The target is single-stranded DNA-binding protein from Pseudomonadota. Its site combines a largely hydrophobic patch of strands with loops bearing polar and acidic groups.

Target sequence: MQFVRLGEFFAAARITGPTHNLLQIRLGGPLDGFPICERLAGTGECRHKPLNEDQLVQHVLRGVAEANQHLGSAYVVSHIRYVENDTPPEKAYGFMAMRIVEHYHNGGAFESGLSTEQDG

The starting design, a helical minibinder of 89 residues: GEEFTKAEANSFIQSNAIFILFKFRANPDKYGLSPKQKSKVIRKLLRLIYKAKKGKLSPKKQSKALAIVKKFGKDLPKVIRELADDDDD

The two are predicted to dock like this:
């Protein structure tokens, strides 16, 4: 799983050959709001149904809550971006969100662009 | 470093191809591509990321990919057009 930063978004790419998932989340302070969710349009042909947004968001929130419990933290997701025709199941996004939060909390590097120092 | 080992080159390609993929998926209509060209760009990026990750890029394909992804910082539309026009699978 690759971790990248896209402006204010902390992102993960899970690409395993036949499966691919892109998730971007914006982490906020302890907020009580429901995250803004941005469903990016799919391109090309796809044999599976598009991802279910409600399920995807539920899994993301559960993954963040699980990370918070393990870390003793209180991160909140304020914005979610995903691609509608990426690979199911929606549960994968919960795992990805948990890993983003853990990586962030532990001071893990998020690749920020064209830099050979970060790639080496 | 300007000179890359094979592993460093693959890591650079993988990371920057992932950035290009994220940027393209955020607004795929920006580049004046047909639906088939948009799908081709995404397929090529996914394949490139996978092959770079597995170390399965030939030296010729690795050099070509490096040349393409190095342009990302200066001219993303040109990178997208080159991927769309590339007939190499």
């Amino acid at each position: 799983m690759q971790f990248v930063r896209l402006g204010e978004f902390f992102a993960a790419a899970r690409i395993t050959g036949p499966t691919h998932n892109l998730l971007q989340i914006r982490l906020g302070g302890p907020l009580d709001g429901f995250p803004i969710c941005e469903r990016l349009a799919g391109t090309g042909e796809c044999r599976h149904k598009p991802l279910n947004e409600d399920q995807l968001v539920q899994h993301v929130l559960r993954g963040v809550a699980e990370a918070n419990q393990h870390l003793g933290s209180a991160y909140v997701v304020s914005h979610i971006r995903y691609v509608e025709n990426d690979t199911p199941p929606e549960k994968a996004y919960g795992f990805m969100a948990m890993r983003i939060v853990e990586h962030y909390h532990n001071g893990g590097a998020f690749e920020s662009g064209l830099s050979t120092e970060q790639d080496g | 470093g300007e000179e890359f080992t094979k592993a460093e080159a693959n890591s650079f390609i993988q990371s920057n191809a992932i950035f290009i993929l994220f940027k393209f998926r955020a607004n795929p209509d920006k580049y004046g591509l047909s639906p088939k060209q948009k799908s081709k760009v995404i397929r090529k990026l996914l394949r490139l990321i996978y092959k770079a990750k597995k170390g399965k890029l030939s030296p010729k394909k690795q050099s070509k990919a490096l040349a393409i992804v190095k342009k990302f910082g200066k001219d993303l539309p040109k990178v997208i057009r080159e991927l769309a026009d590339d007939d190499d699978d």

Every structure and binding outcome here comes from computation rather than experiment. Each candidate is made from the best design so far, called the reference, and replaces it only by improving on it. Mutated residues belong to the binder, and the partners they touch belong to the target.

## Candidate 1: Y50G

Y50, in helix 2, rests against target T16 and G17. Built from the starting design, the Y50G variant is predicted to be the weaker binder. Its pose is uncertain, but glycine removes the packing side chain and may loosen the helix.

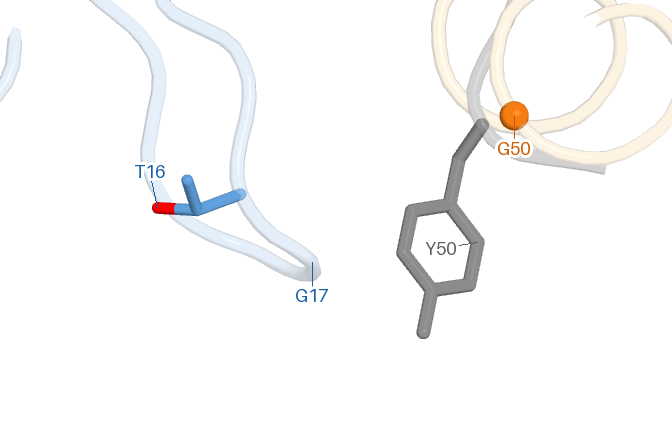
Y50G beside target T16 and G17, with the old side chain gray, the new residue orange and target residues blue. Here and below, any dashes link polar atoms that lie close in one sampled model; the description keeps to bonds found in a majority of the models.

## Candidate 2: F19D

F19, in helix 1, contacts target V4, L6, E111, S112 and G113. With F19D, the target is expected to find the binder a looser partner. No reliable pose emerges; a negative charge probably sits poorly between hydrophobic residues and a glutamate.

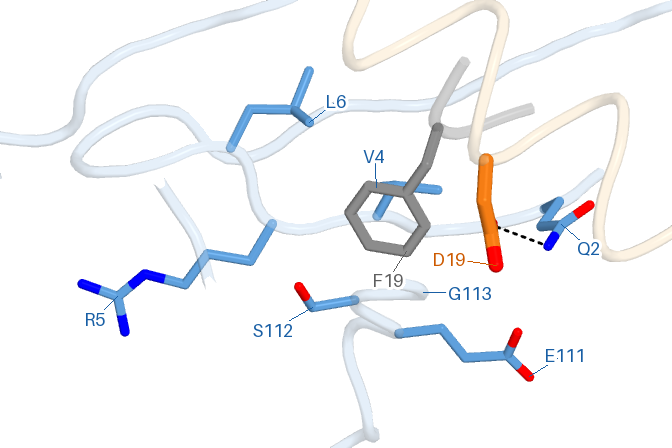
F19D among target V4, L6 and E111 through G113.

## Candidate 3: L21Q

L21, in helix 1, meets target L22. Predicted affinity after L21Q stands below the reference's. The new contacts are unresolved, though a polar amide is plausibly a poor match for leucine.

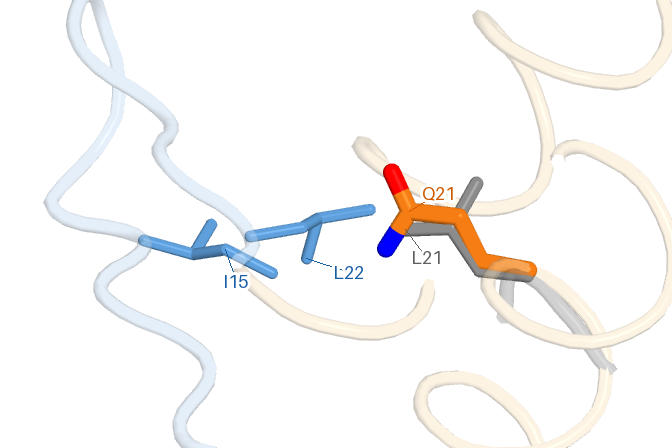
L21Q overlaid on the earlier pose, near target I15 and L22.

## Candidate 4: F22M

F22, in helix 1, lies across target strand residues V4, L6, A11, A13, L22 and Q24. The modelled affinity of F22M comes out behind the reference's. Placement is doubtful, but flexible methionine may cover this patch less well than a flat ring.

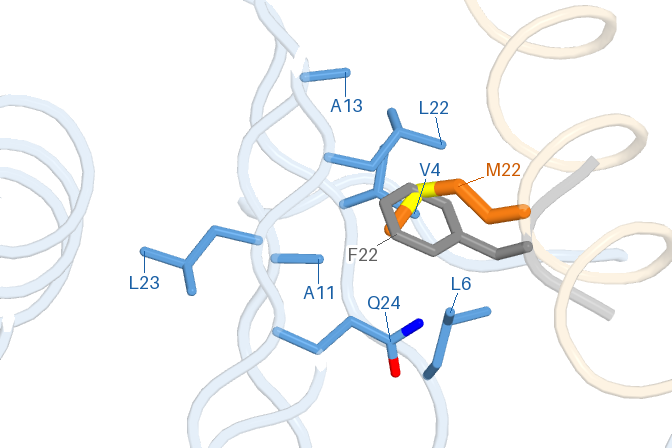
F22M facing target V4, L6, A11, A13, L22 and Q24.

## Candidate 5: N16R+L46N+Y50F

N16, in helix 1, touches target L114; in helix 2, L46 meets I15 and H20, and Y50 meets T16 and G17. This variant is the weaker predicted binder. It has no dependable pose. Losing hydrophobic L46 could matter, but no mutation is isolated.

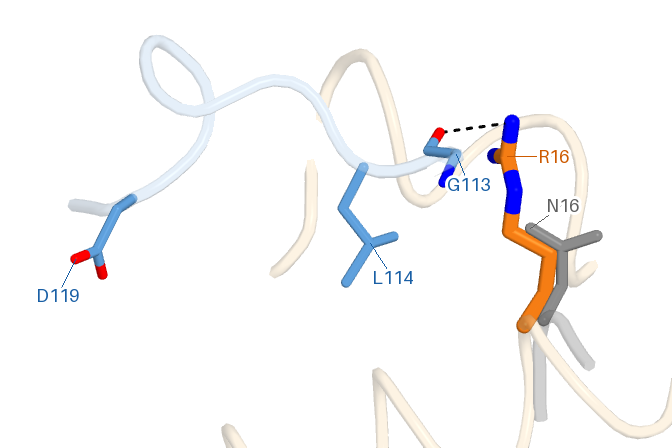
N16R near target G113, L114 and D119.

## Candidate 6: I49F

I49, in helix 2, leans on target I15. Introducing I49F gives the target a looser partner in the prediction. The geometry is unsettled; the larger ring may fit poorly.

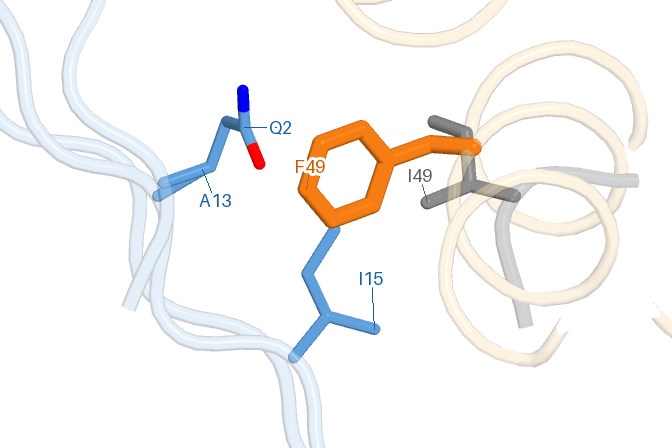
I49F near target Q2, A13 and I15.

## Candidate 7: S15Y

S15, in helix 1, only grazes target E111. Computed affinity after S15Y falls below the reference's. The pose is unclear, but tyrosine adds bulk with no complementary charge, a possible explanation.

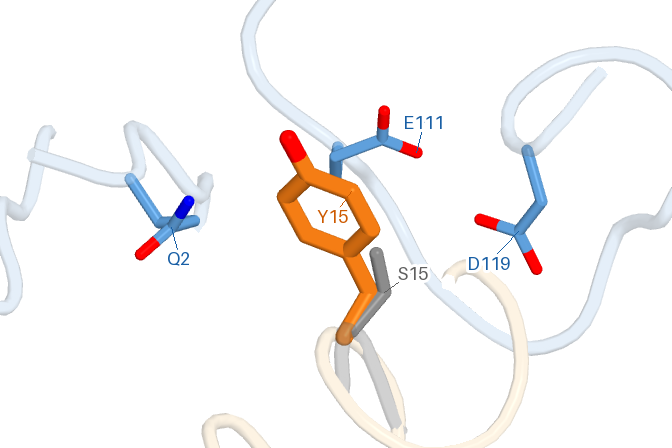
S15Y overlaid on the earlier pose, near target Q2, E111 and D119.

## Candidate 8: S15K

The same serine, at the edge of target E111, now becomes lysine. The predicted affinity of S15K comes out ahead, making it the reference. K15 lies against E111 and forms a salt bridge with it, while binder P28 gains contact with target T43. Charge pairing is the likely benefit.

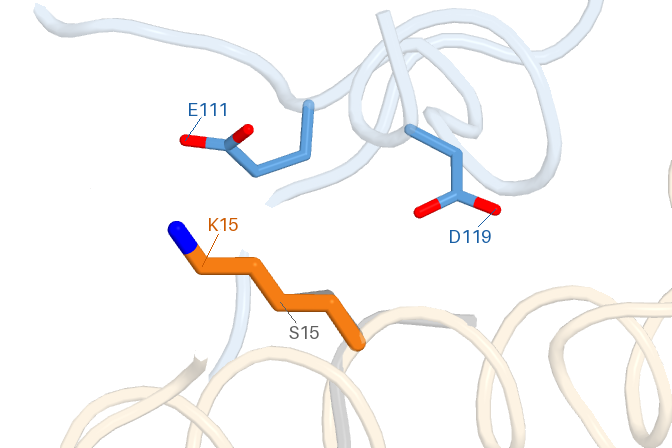
S15K near target E111 and D119.

## Candidate 9: K15Q+F22L+K36E+A65D

K15 pairs with target E111 and F22 covers the strands; K36 (helix 2) and A65 (helix 3) have no lasting contacts. The variant is predicted to be much the weaker binder. It cannot be placed reliably, and losing the charge pair and the ring may both contribute.

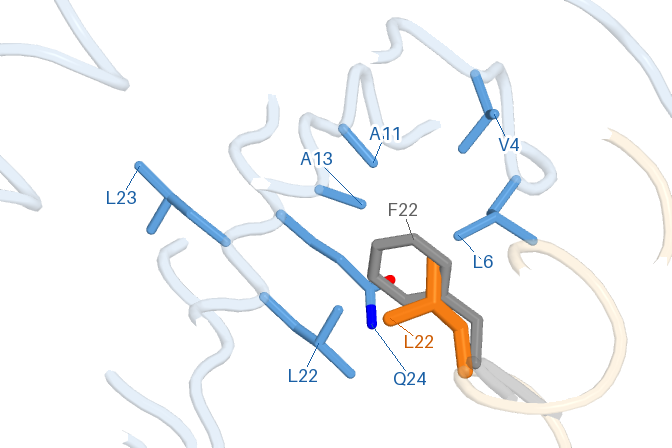
F22L overlaid on the earlier pose, near target V4, L6, A13 and L22.

## Candidate 10: N16S+I18Y+F22S+K53I

In helix 1, N16 brushes target G113 and L114, I18 meets Q2, and F22 covers the strands. K53, in helix 2, hydrogen-bonds to the target's I15 backbone. These mutations are expected to make a far looser partner. Its contacts are uncertain, with the lost ring one suspect among four.

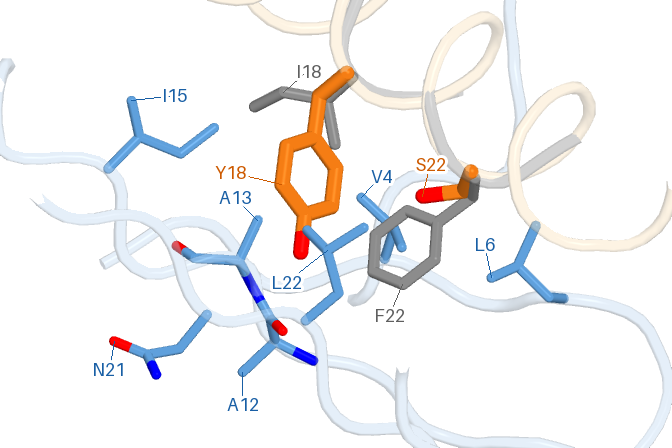
F22S+I18Y overlaid on the earlier pose, near target V4, L6, A13, I15 and L22.

## Candidate 11: K15R+F22W+K53M+V69F

K15, F22 and K53 hold target E111, the strands and the I15 backbone, respectively; V69, in helix 3, has no steady partner. Modelled affinity stands far below the reference's. No convincing pose results. Tryptophan may be too large, and methionine cannot donate lysine's hydrogen bond, but these effects are inseparable here.

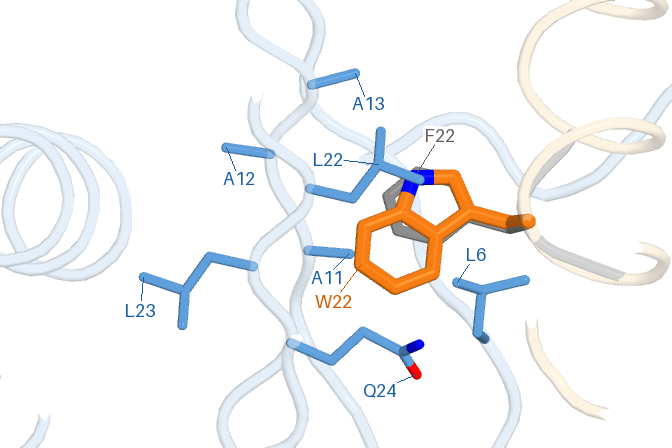
F22W overlaid on the earlier pose, near target L6, A11, A13, L22 and Q24.

## Candidate 12: F12L+F22N+R25S+L46F

F12, in helix 1, touches target L114, F22 the strands, and L46 both I15 and H20. R25, also in helix 1, contacts target L22 and V83, hydrogen-bonds to N85 and pairs with D86. Predicted affinity comes out far behind. The pose is doubtful; polar asparagine on the hydrophobic patch is one possible cause.

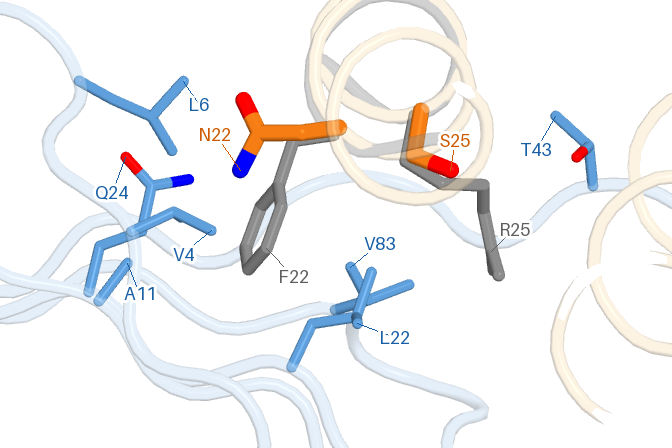
F22N+R25S overlaid on the earlier pose, near target V4, L6, L22, T43 and V83.

## Candidate 13: G73I

G73, in helix 3, skims target S115 and T116. The G73I variant is predicted to be neither stronger nor weaker than the reference. I73 reaches target L114, but this extra loop contact apparently adds little.

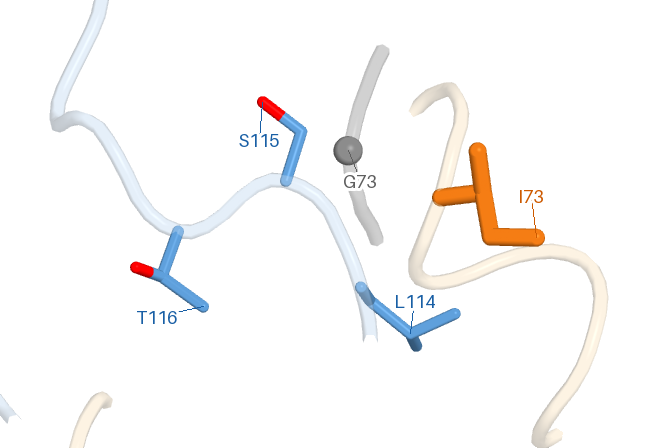
G73I beside target L114, S115 and T116.

## Candidate 14: Y50W

Y50 still rests on target T16 and G17. With Y50W, the target is expected to find an essentially unchanged partner. W50 keeps both contacts, suggesting that either ring serves. Binder F22 and K23 also reach target A12 and L6, respectively, without evident benefit.

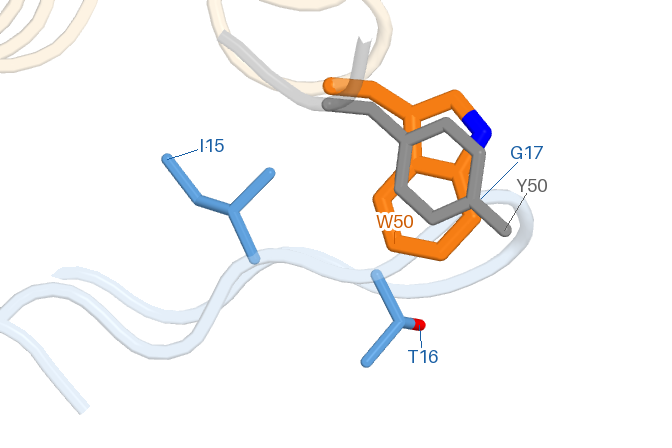
Y50W beside target I15, T16 and G17.

## Candidate 15: Y50R

Arginine now replaces the tyrosine lying on target T16 and G17. Computed affinity after Y50R stands level with the reference's. R50 lies against target I15 and hydrogen-bonds to the backbone of G17 and T19, perhaps an even trade for the ring's packing.

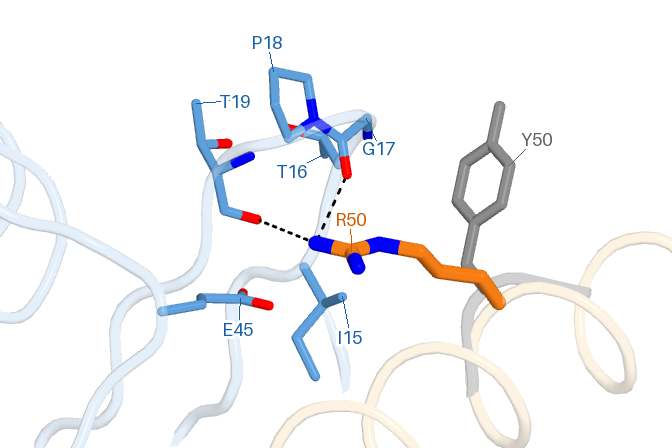
Y50R near target I15 through T19 and E45.

## Candidate 16: F19S+R25H+K70E

F19 spans target V4, L6 and E111 through G113; R25 engages L22, V83, N85 and D86; K70, in helix 3, has no regular contact. Predicted affinity comes out even, so the S15K design remains the reference.

S19 makes only glancing contact, and H25 keeps just target L22 and V83. Binder Q14 gains a hydrogen bond to target Q2, and binder I18 reaches target A13. These may compensate, but neither F19 nor R25 appears indispensable.

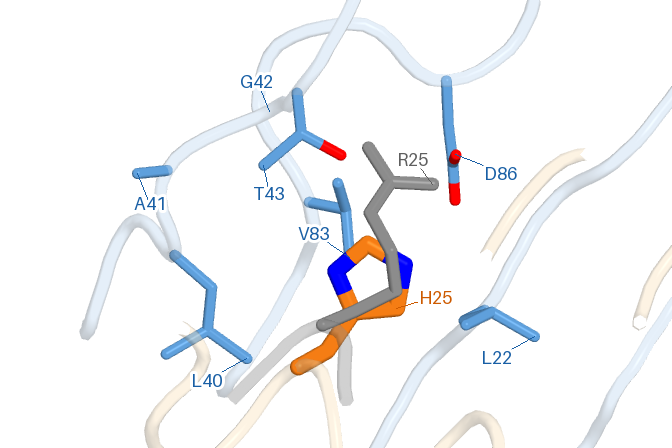
R25H near target L22, T43, V83 and D86.

## Candidate 17: F19L+P35D+I42K+K53R

F19 again starts against target V4, L6 and E111 through G113. In helix 2, P35 has no steady partner, I42 grazes target T43, and K53 bonds to the I15 backbone. This variant is the stronger predicted binder, and all four mutations carry forward.

L19 retains target V4 and S112, D35 remains unengaged, and R53 preserves the backbone bond. K42 lies against target H20 and hydrogen-bonds to it and to the T43 backbone, while binder F22 adds target A12. The lysine's new bonds are a plausible cause, though untested alone.

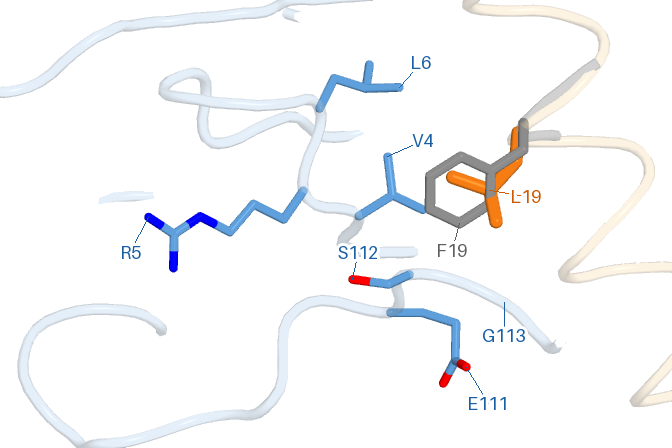
F19L among target V4, L6 and E111 through G113.

## Candidate 18: A17S+R25Q+Y50R

A17, in helix 1, has no consistent contact. R25 now touches target V83, hydrogen-bonds to T43 and N85 and pairs with D86, while Y50 rests on G17. With these mutations, the target is predicted to find a far tighter partner, which becomes the reference.

S17 stays unengaged. Q25 sits on target L22 and V83 and bonds to T43. R50 contacts target I15 and P18 and bonds to the G17 and T19 backbone. Binder K42 trades packing against target H20 for a hydrogen bond to N85. Since Y50R alone was neutral earlier, the gain may depend on the other mutations or the changed background.

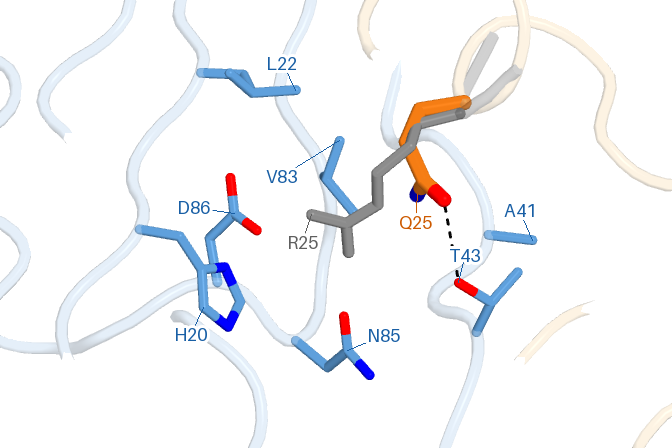
R25Q near target L22, T43, V83, N85 and D86.

## Candidate 19: Q25R

Q25, which touches target L22 and V83 and bonds to T43, reverts to arginine. The modelled affinity of Q25R comes out far behind the reference's.

R25 keeps those contacts and regains its hydrogen bond to target N85 and salt bridge with D86. However, binder K42 loses its N85 bond and T43 packing, and binder R50 loses its T19 bond while gaining G17 packing. This single reversal shows that glutamine matters in this background, perhaps because arginine competes with the like-charged K42. An added salt bridge need not improve an interface.

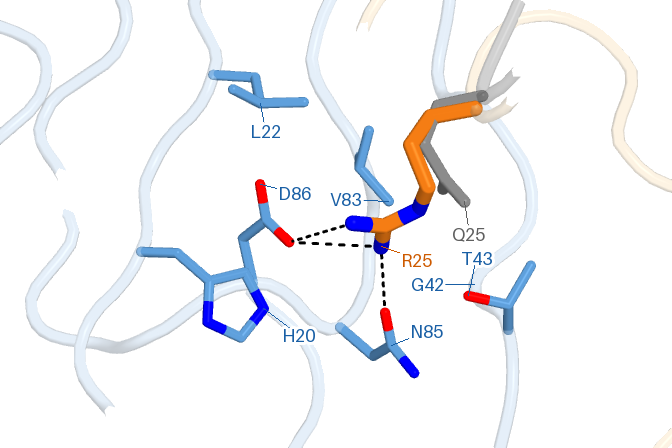
Q25R near target L22, T43, V83, N85 and D86.

## What the target wants

Candidate 18 is the best design overall, with a confidently modelled interface and far stronger predicted binding than the start. It carries S15K+A17S+F19L+R25Q+P35D+I42K+Y50R+K53R.

Final sequence: GEEFTKAEANSFIQKNSILILFKFQANPDKYGLSDKQKSKVKRKLLRLIRKARKGKLSPKKQSKALAIVKKFGKDLPKVIRELADDDDD

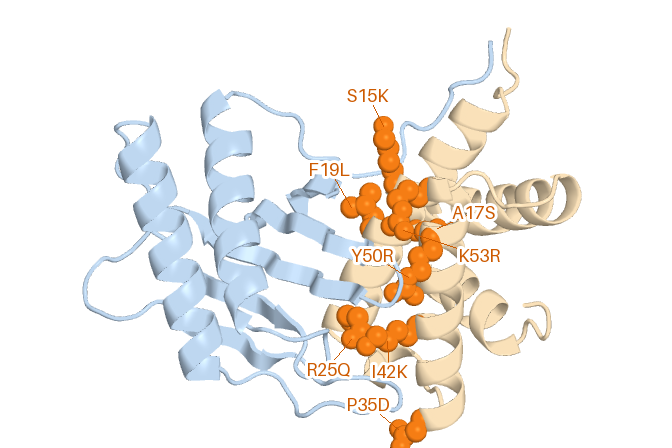
The final complex, with the target pale blue, the binder pale orange and side chains that differ from the start as orange spheres.

The predictions favor a hydrophobic centre: binder F22 across the target strands, L21 against target L22, and I49 against target I15, with L46 alongside. Every candidate replacing F22 fares worse, although only methionine is tested alone.

Around that centre, they favor lysine at binder position 15 to pair with target E111, and neutral glutamine at 25 when K42 reaches toward target T43 and N85. Position 50 accepts tyrosine, tryptophan or arginine, position 19 accommodates leucine, and either lysine or arginine at 53 supplies the bond to the target's I15 backbone.

They disfavor tyrosine at 15, aspartate at 19, glutamine at 21, phenylalanine at 49, glycine at 50, and arginine at 25 in the company of K42 and R50.